# Designing a helical minibinder against a DUF3347 domain

A tyrosine keeping company with three methionines marks this site on a DUF3347 domain-containing protein from Bacteroidota. These residues lie in loops, facing a three-helix minibinder. All structures and binding changes described here come from computation, and none has been measured.

Target sequence: MNGLFAAYFASKDALVASDAKKAAAHASELSTAVKAVQMERMGHELHGVWMQVMEPLANISAGIASKTDIETQRKAFAELSPHMLTLVKVAPRPEPVYYDHCPMYEGGADWLSQEKGIKNPFYGSMMLTCGSVKETITK

Starting binder: DEDDEDEEEVEKEFKEFLEEKMKELVEEEGMDEKDLRRKMRKIMREFRRALRNRKTRRETIRWFRRELRRFRRAQRRR

Each mutant is made from, and compared with, the template: the best design so far, initially the starting binder. Residues numbered above 78 belong to the target, and lower numbers are the binder's unless stated otherwise.

## Around P103 and M126

Problem. Is the target predicted to be bound less tightly after E59->K?

Solution. Yes, less tightly, so the template stays. In helix 3, either side chain rests against P103, but lysine also brings a positive charge close to K134. Repulsion between the two lysines is the likely cost.

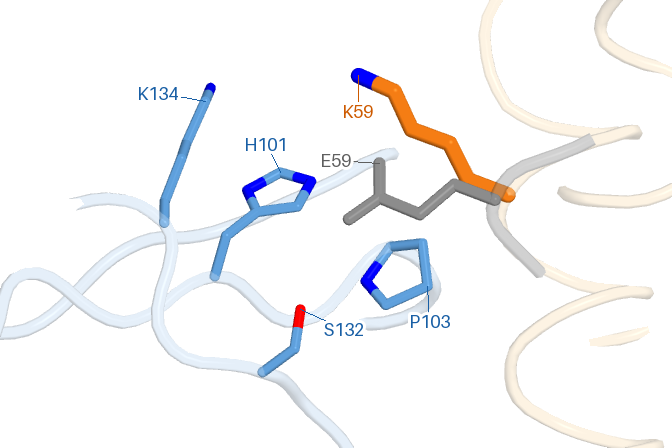
E59->K near the target's P103 and K134, with the old side chain gray, the new one orange and target residues blue. Here and below, any dashes link polar atoms that lie close in one sampled model; some don't hold up in repeat predictions, and the text doesn't count them.

Problem. Does the mutant with K21->I and E67->Q represent a predicted improvement in binding?

Solution. No, a regression, and it is dropped. Position 21 in helix 1 only grazes S125 and M126, whether lysine or isoleucine. In helix 3, glutamine keeps glutamate's hydrogen bond to T129, while T60 loses contact with M104. These small differences do not show which mutation is responsible.

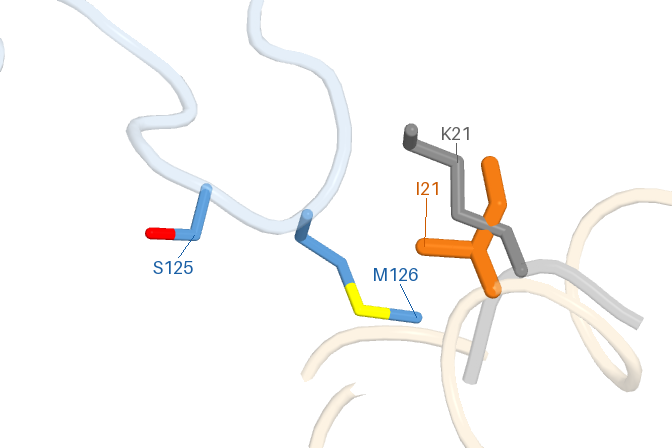
K21->I beside the target's S125 and M126.

Problem. Do K21->M and I43->Y together reduce predicted affinity?

Solution. Yes, it seems to fall sharply, and neither is kept. M21 settles against M126, which lysine only brushed. In helix 2, Y43 retains isoleucine's contacts with Y123, M126 and M127 and adds a hydrogen bond to the Y123 backbone. However, L25 comes away from S125, and T60 from M104. The bulky ring may push the binder out of place, though the two mutations cannot be judged separately.

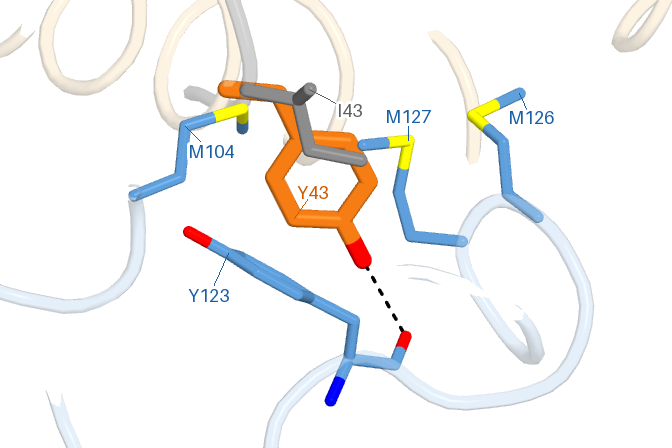
I43->Y among the target's Y123, M126 and M127.

## Y123, T129 and M104

Problem. Is the mutant with E46->Q and T56->D worth synthesizing for tighter binding?

Solution. Probably not; predicted binding looks unchanged, and the template stands. Q46 in helix 2 lies against Y123 and hydrogen-bonds to it as glutamate does, suggesting that this contact needs no charge. Position 56 in helix 3 still only skims P103 and G107. K42 gains a salt bridge to E106 and R70 a hydrogen bond to T129, while A50 leaves M104, with no net benefit.

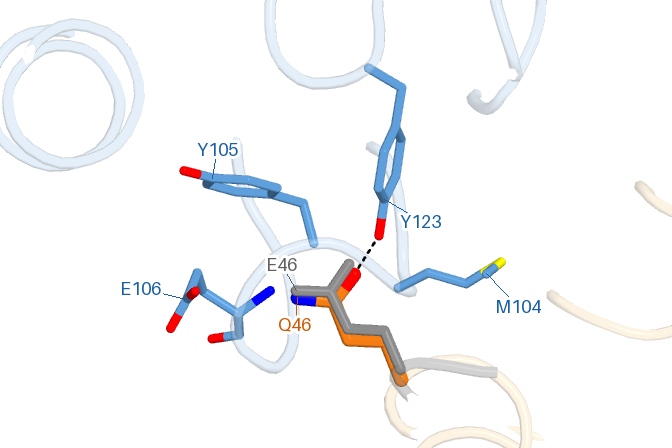
E46->Q near the target's Y123 and E106.

Problem. What do W63->H and E67->H do to predicted affinity?

Solution. They lower it greatly and are discarded. From helix 3, W63 spans M104, M127 and C130 and hydrogen-bonds to the T129 backbone. The smaller H63 touches C130 and G131 and bonds to the G131 backbone, leaving both methionines. H67 preserves the hydrogen bond to T129 and leans on M127 and T129, while E46 ends up near the like-charged E106. Losing tryptophan's broad nonpolar face is a plausible cause, but it is not tested alone.

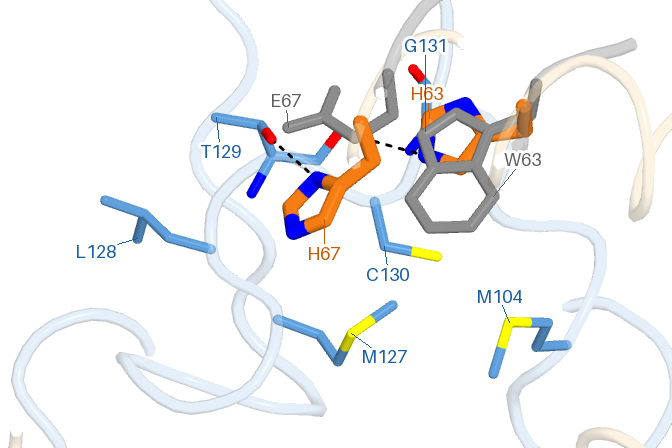
W63->H and E67->H with the target's M104, M127, T129, C130 and G131.

Problem. Is the target expected to be bound less tightly after F14->Y?

Solution. Yes, less tightly, so phenylalanine stays. F14 in helix 1 touches both M104 and M127, whereas tyrosine reaches only M127. The added hydroxyl makes no hydrogen bond to the target and probably fits poorly among these greasy side chains.

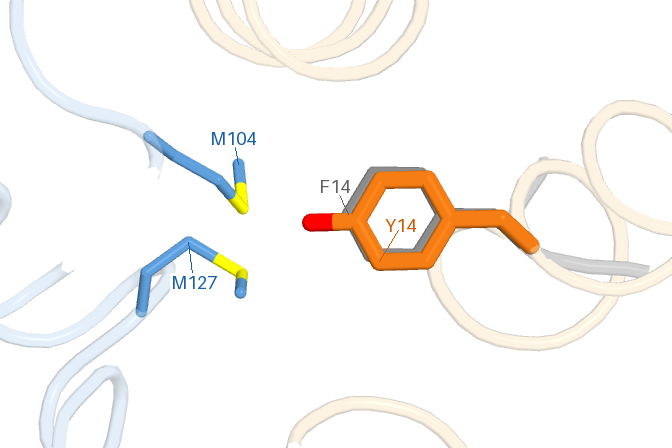
F14->Y next to the target's M104 and M127.

Problem. Does the T60->E mutant represent an improvement in modelled binding?

Solution. No, a large regression, and it is set aside. Position 60 in helix 3 still touches M104, but its neighbours rearrange. A50 leaves M104, and E59 leaves P103. E46 trades its packing against Y123 for contact with M104 and a hydrogen bond to the E106 backbone. A longer, charged side chain seems hard to accommodate against this methionine.

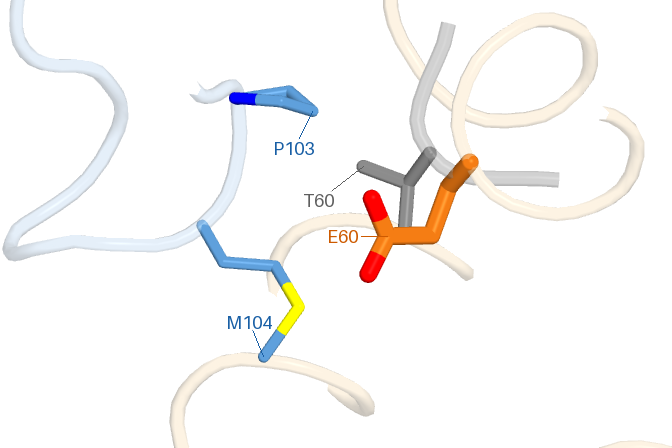
T60->E beside the target's P103 and M104.

Problem. Does E67->L reduce the binder's predicted affinity?

Solution. Yes, it seems to decrease, so glutamate remains. Leucine cannot replace the hydrogen bond to T129 and hardly reaches that residue, and T60 also slips off M104. A polar partner for T129 appears useful, though the earlier glutamine and histidine mutants keep the bond and still lose ground.

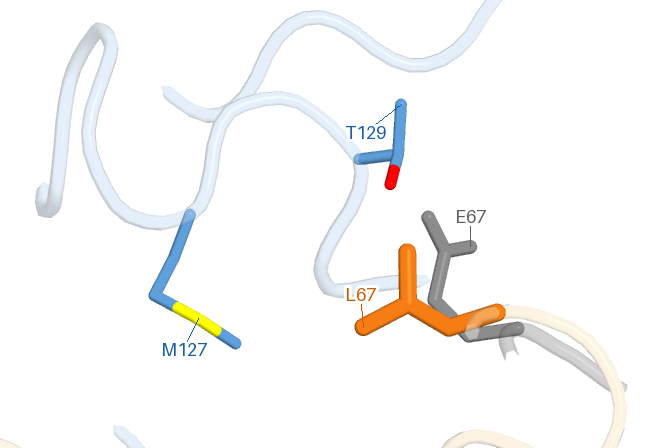
E67->L near the target's M127 and T129.

## Between M104 and Y123

Problem. Is the mutant with E46->D and T60->S worth synthesizing for tighter binding?

Solution. Yes, likely worth it: predicted binding is much stronger, and this mutant becomes the template. Aspartate, one carbon shorter than glutamate, keeps the packing and hydrogen bond with Y123 and also meets M104. Serine holds threonine's contact with M104. Elsewhere L18 reaches M127 and K42 reaches Y105, although A50 leaves M104 and K39 approaches the target's like-charged R74. Shorter side chains may let the binder sit closer, but this mutant alone cannot divide the credit.

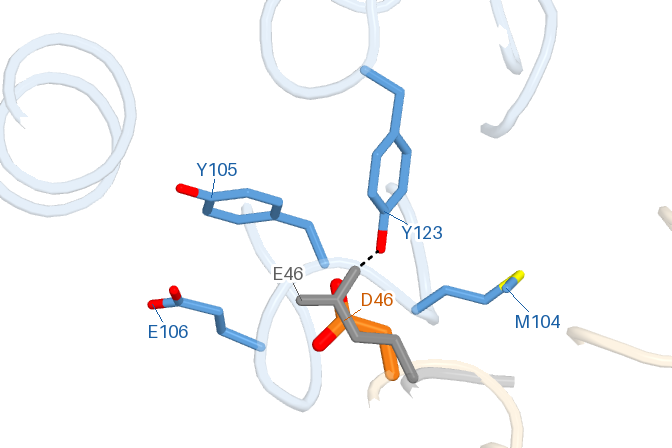
E46->D among the target's M104, Y105, E106 and Y123.

Problem. What do L18->K and F47->Y do to computed affinity?

Solution. They lower it steeply, and the template is unchanged. L18 in helix 1 lies against M127, but lysine finds no lasting contact. Position 47 in helix 2 touches M104 with either ring. F17, M40 and A50 pick up methionine contacts, while K42 leaves Y105, S60 leaves M104, and K39 moves away from the target's R74. Replacing a nonpolar contact with a charge is a likely penalty, though tyrosine may contribute too.

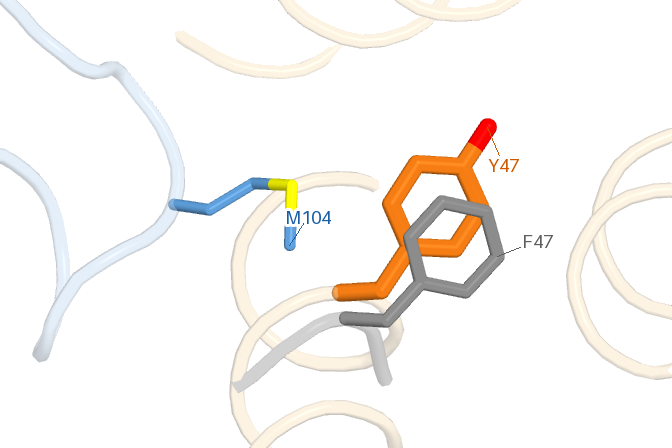
F47->Y beside the target's M104.

Problem. Is the target predicted to be bound less tightly after D46->E?

Solution. Yes, far less tightly, so aspartate stays. Glutamate still lies against Y123 and hydrogen-bonds to it, but misses M104. L18 loses M127, and K42 loses both Y105 and its salt bridge to E106. Because S60 is retained, this reversal shows that D46 matters in the template. The charge is the same, so side-chain length is the probable reason.

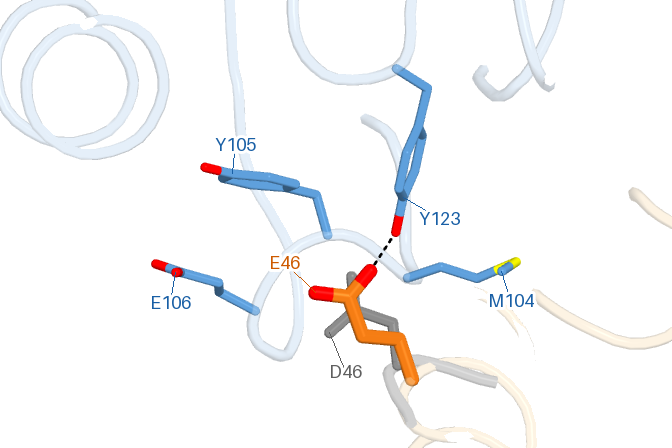
D46->E with the target's M104, Y105, E106 and Y123.

## The edges of the site

Problem. Does the K39->L mutant represent a predicted improvement?

Solution. Yes, an improvement, and it becomes the template. K39 in helix 2 forms a salt bridge with the target's E71 but also sits near the target's positive R74. Leucine gives up both interactions and nestles against Y123 and M126, while L18 and M22 also come into contact with M126. Nonpolar packing and relief from repulsion apparently outweigh the lost salt bridge.

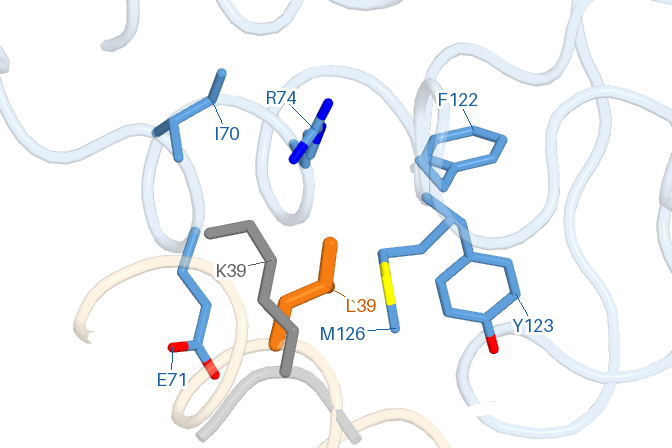
K39->L near the target's E71, R74, Y123 and M126.

Problem. Do R70->D and A74->E in the binder reduce predicted affinity?

Solution. No, it seems steady, and the mutations are not adopted. In helix 3, R70 only grazes T129, and aspartate makes no lasting contact. Position 74 stays clear of the target with either side chain. Both probably lie too far out for their charges to matter much.

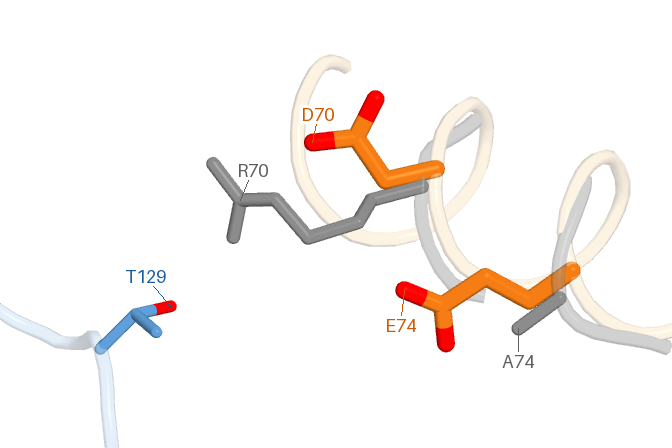
The binder's R70->D and A74->E, with the target's T129.

Problem. Is the E59->D mutant worth synthesizing for tighter binding?

Solution. Probably not; modelled binding looks unchanged, so E59 stays. Aspartate keeps the contact with P103, although D46 loses its contact with M104. Either acid seems acceptable here, which fits the idea that lysine's drawback is its positive charge near K134.

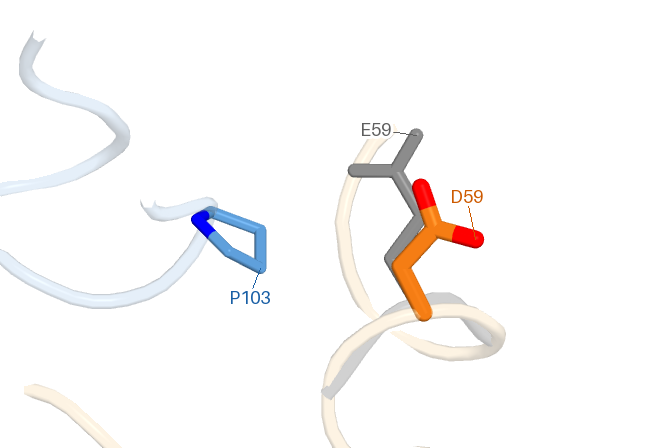
E59->D beside the target's P103.

## Along M126 and M127

Problem. What does F14->A do to predicted affinity?

Solution. It lowers it, and phenylalanine is retained. In this template F14 rests on M127, which alanine is too short to reach. A hydrogen bond between W63 and T129 also disappears. Together with the tyrosine mutant, this suggests that position 14 needs bulk without a polar tip.

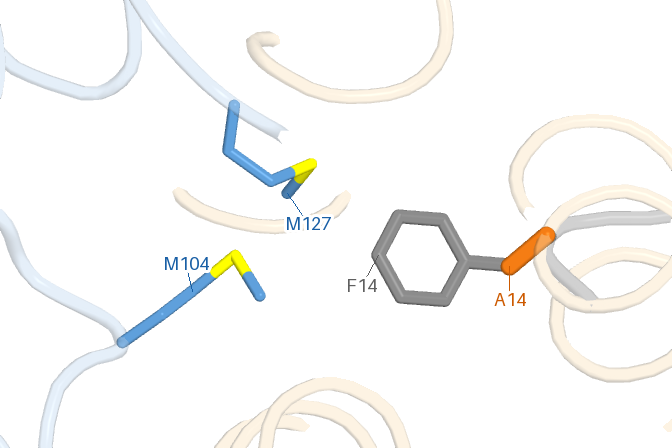
F14->A near the target's M104 and M127.

Problem. Is the target expected to be bound less tightly after L18->E?

Solution. Yes, much less tightly, so leucine stays. L18 covers both M126 and M127, whereas glutamate keeps no stable contact with the target, and W63 comes off M104 as well. This single mutation agrees with the earlier pair containing L18->K: a charge of either sign seems a poor match for the methionines.

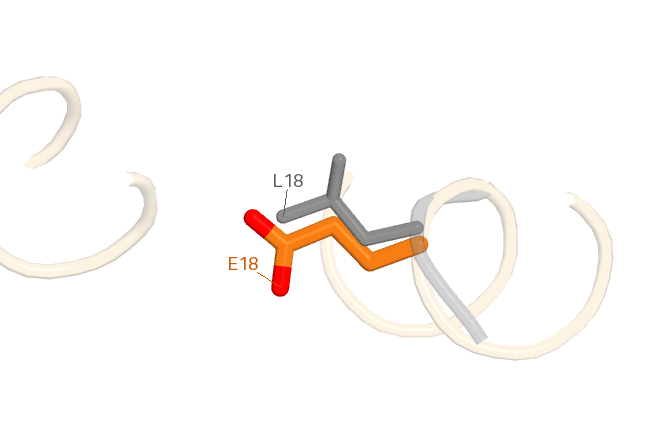
L18->E, with the old binder laid onto the new pose and no target residue close enough to draw.

Problem. Does the M40->A mutant represent an improvement in computed binding?

Solution. No; it is neither better nor worse, and the template stands. M40 in helix 2 presses on M126, which alanine only brushes. L18 also loses M126, while E59 gains a salt bridge to K134. That gain may offset the losses, or M40 may be dispensable because several other side chains surround M126.

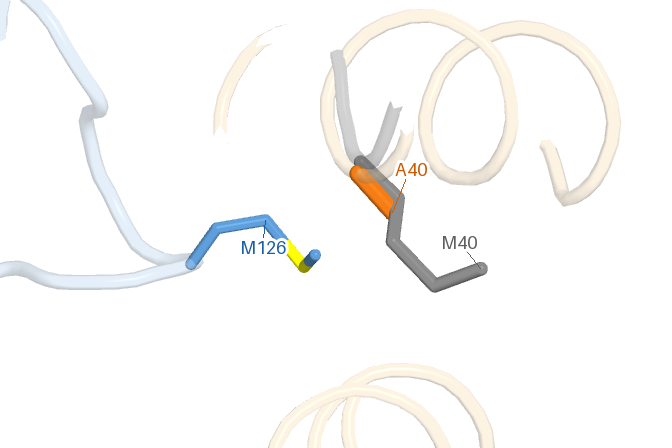
M40->A beside the target's M126.

## The whole interface

The best design carries K39->L, E46->D and T60->S. It is predicted to bind far better than the starting binder, and its interface is modelled with confidence.

Final binder: DEDDEDEEEVEKEFKEFLEEKMKELVEEEGMDEKDLRRLMRKIMRDFRRALRNRKTRRESIRWFRRELRRFRRAQRRR

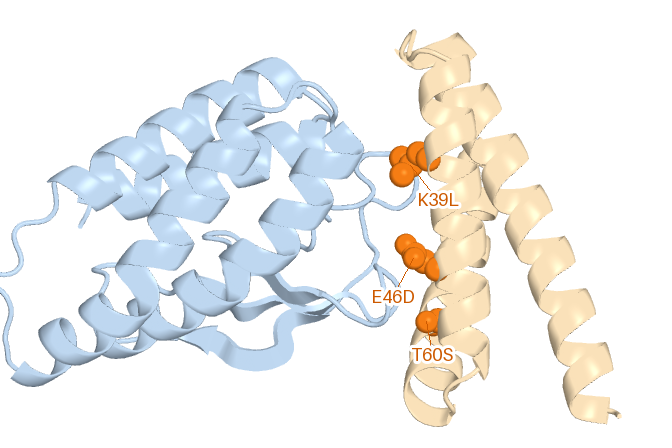
The final complex, with the target pale blue, the binder pale orange and the side chains that differ from the start as orange spheres.

The predictions favor a nonpolar surface over the target's M104, M126 and M127. Single mutations support phenylalanine at binder position 14 and leucine at 18 and 39. I43, F47 and W63 also cover these methionines, though they are changed only in pairs, so their individual importance is less certain.

Around that surface, the predictions favor a short aspartate at 46 to hydrogen-bond with Y123, a small residue at 60 against M104, either acid at 59 near K134, and glutamate at 67 for T129. Binder positions 40, 56, 70 and 74 appear to tolerate the changes tried.

The changes to avoid, on these predictions, are a charge at 18, lysine at 39 or 59, glutamate at 46 or 60, tyrosine or alanine at 14, and leucine at 67. Above all, the modelled site favors close nonpolar packing, bordered by polar side chains of the right length.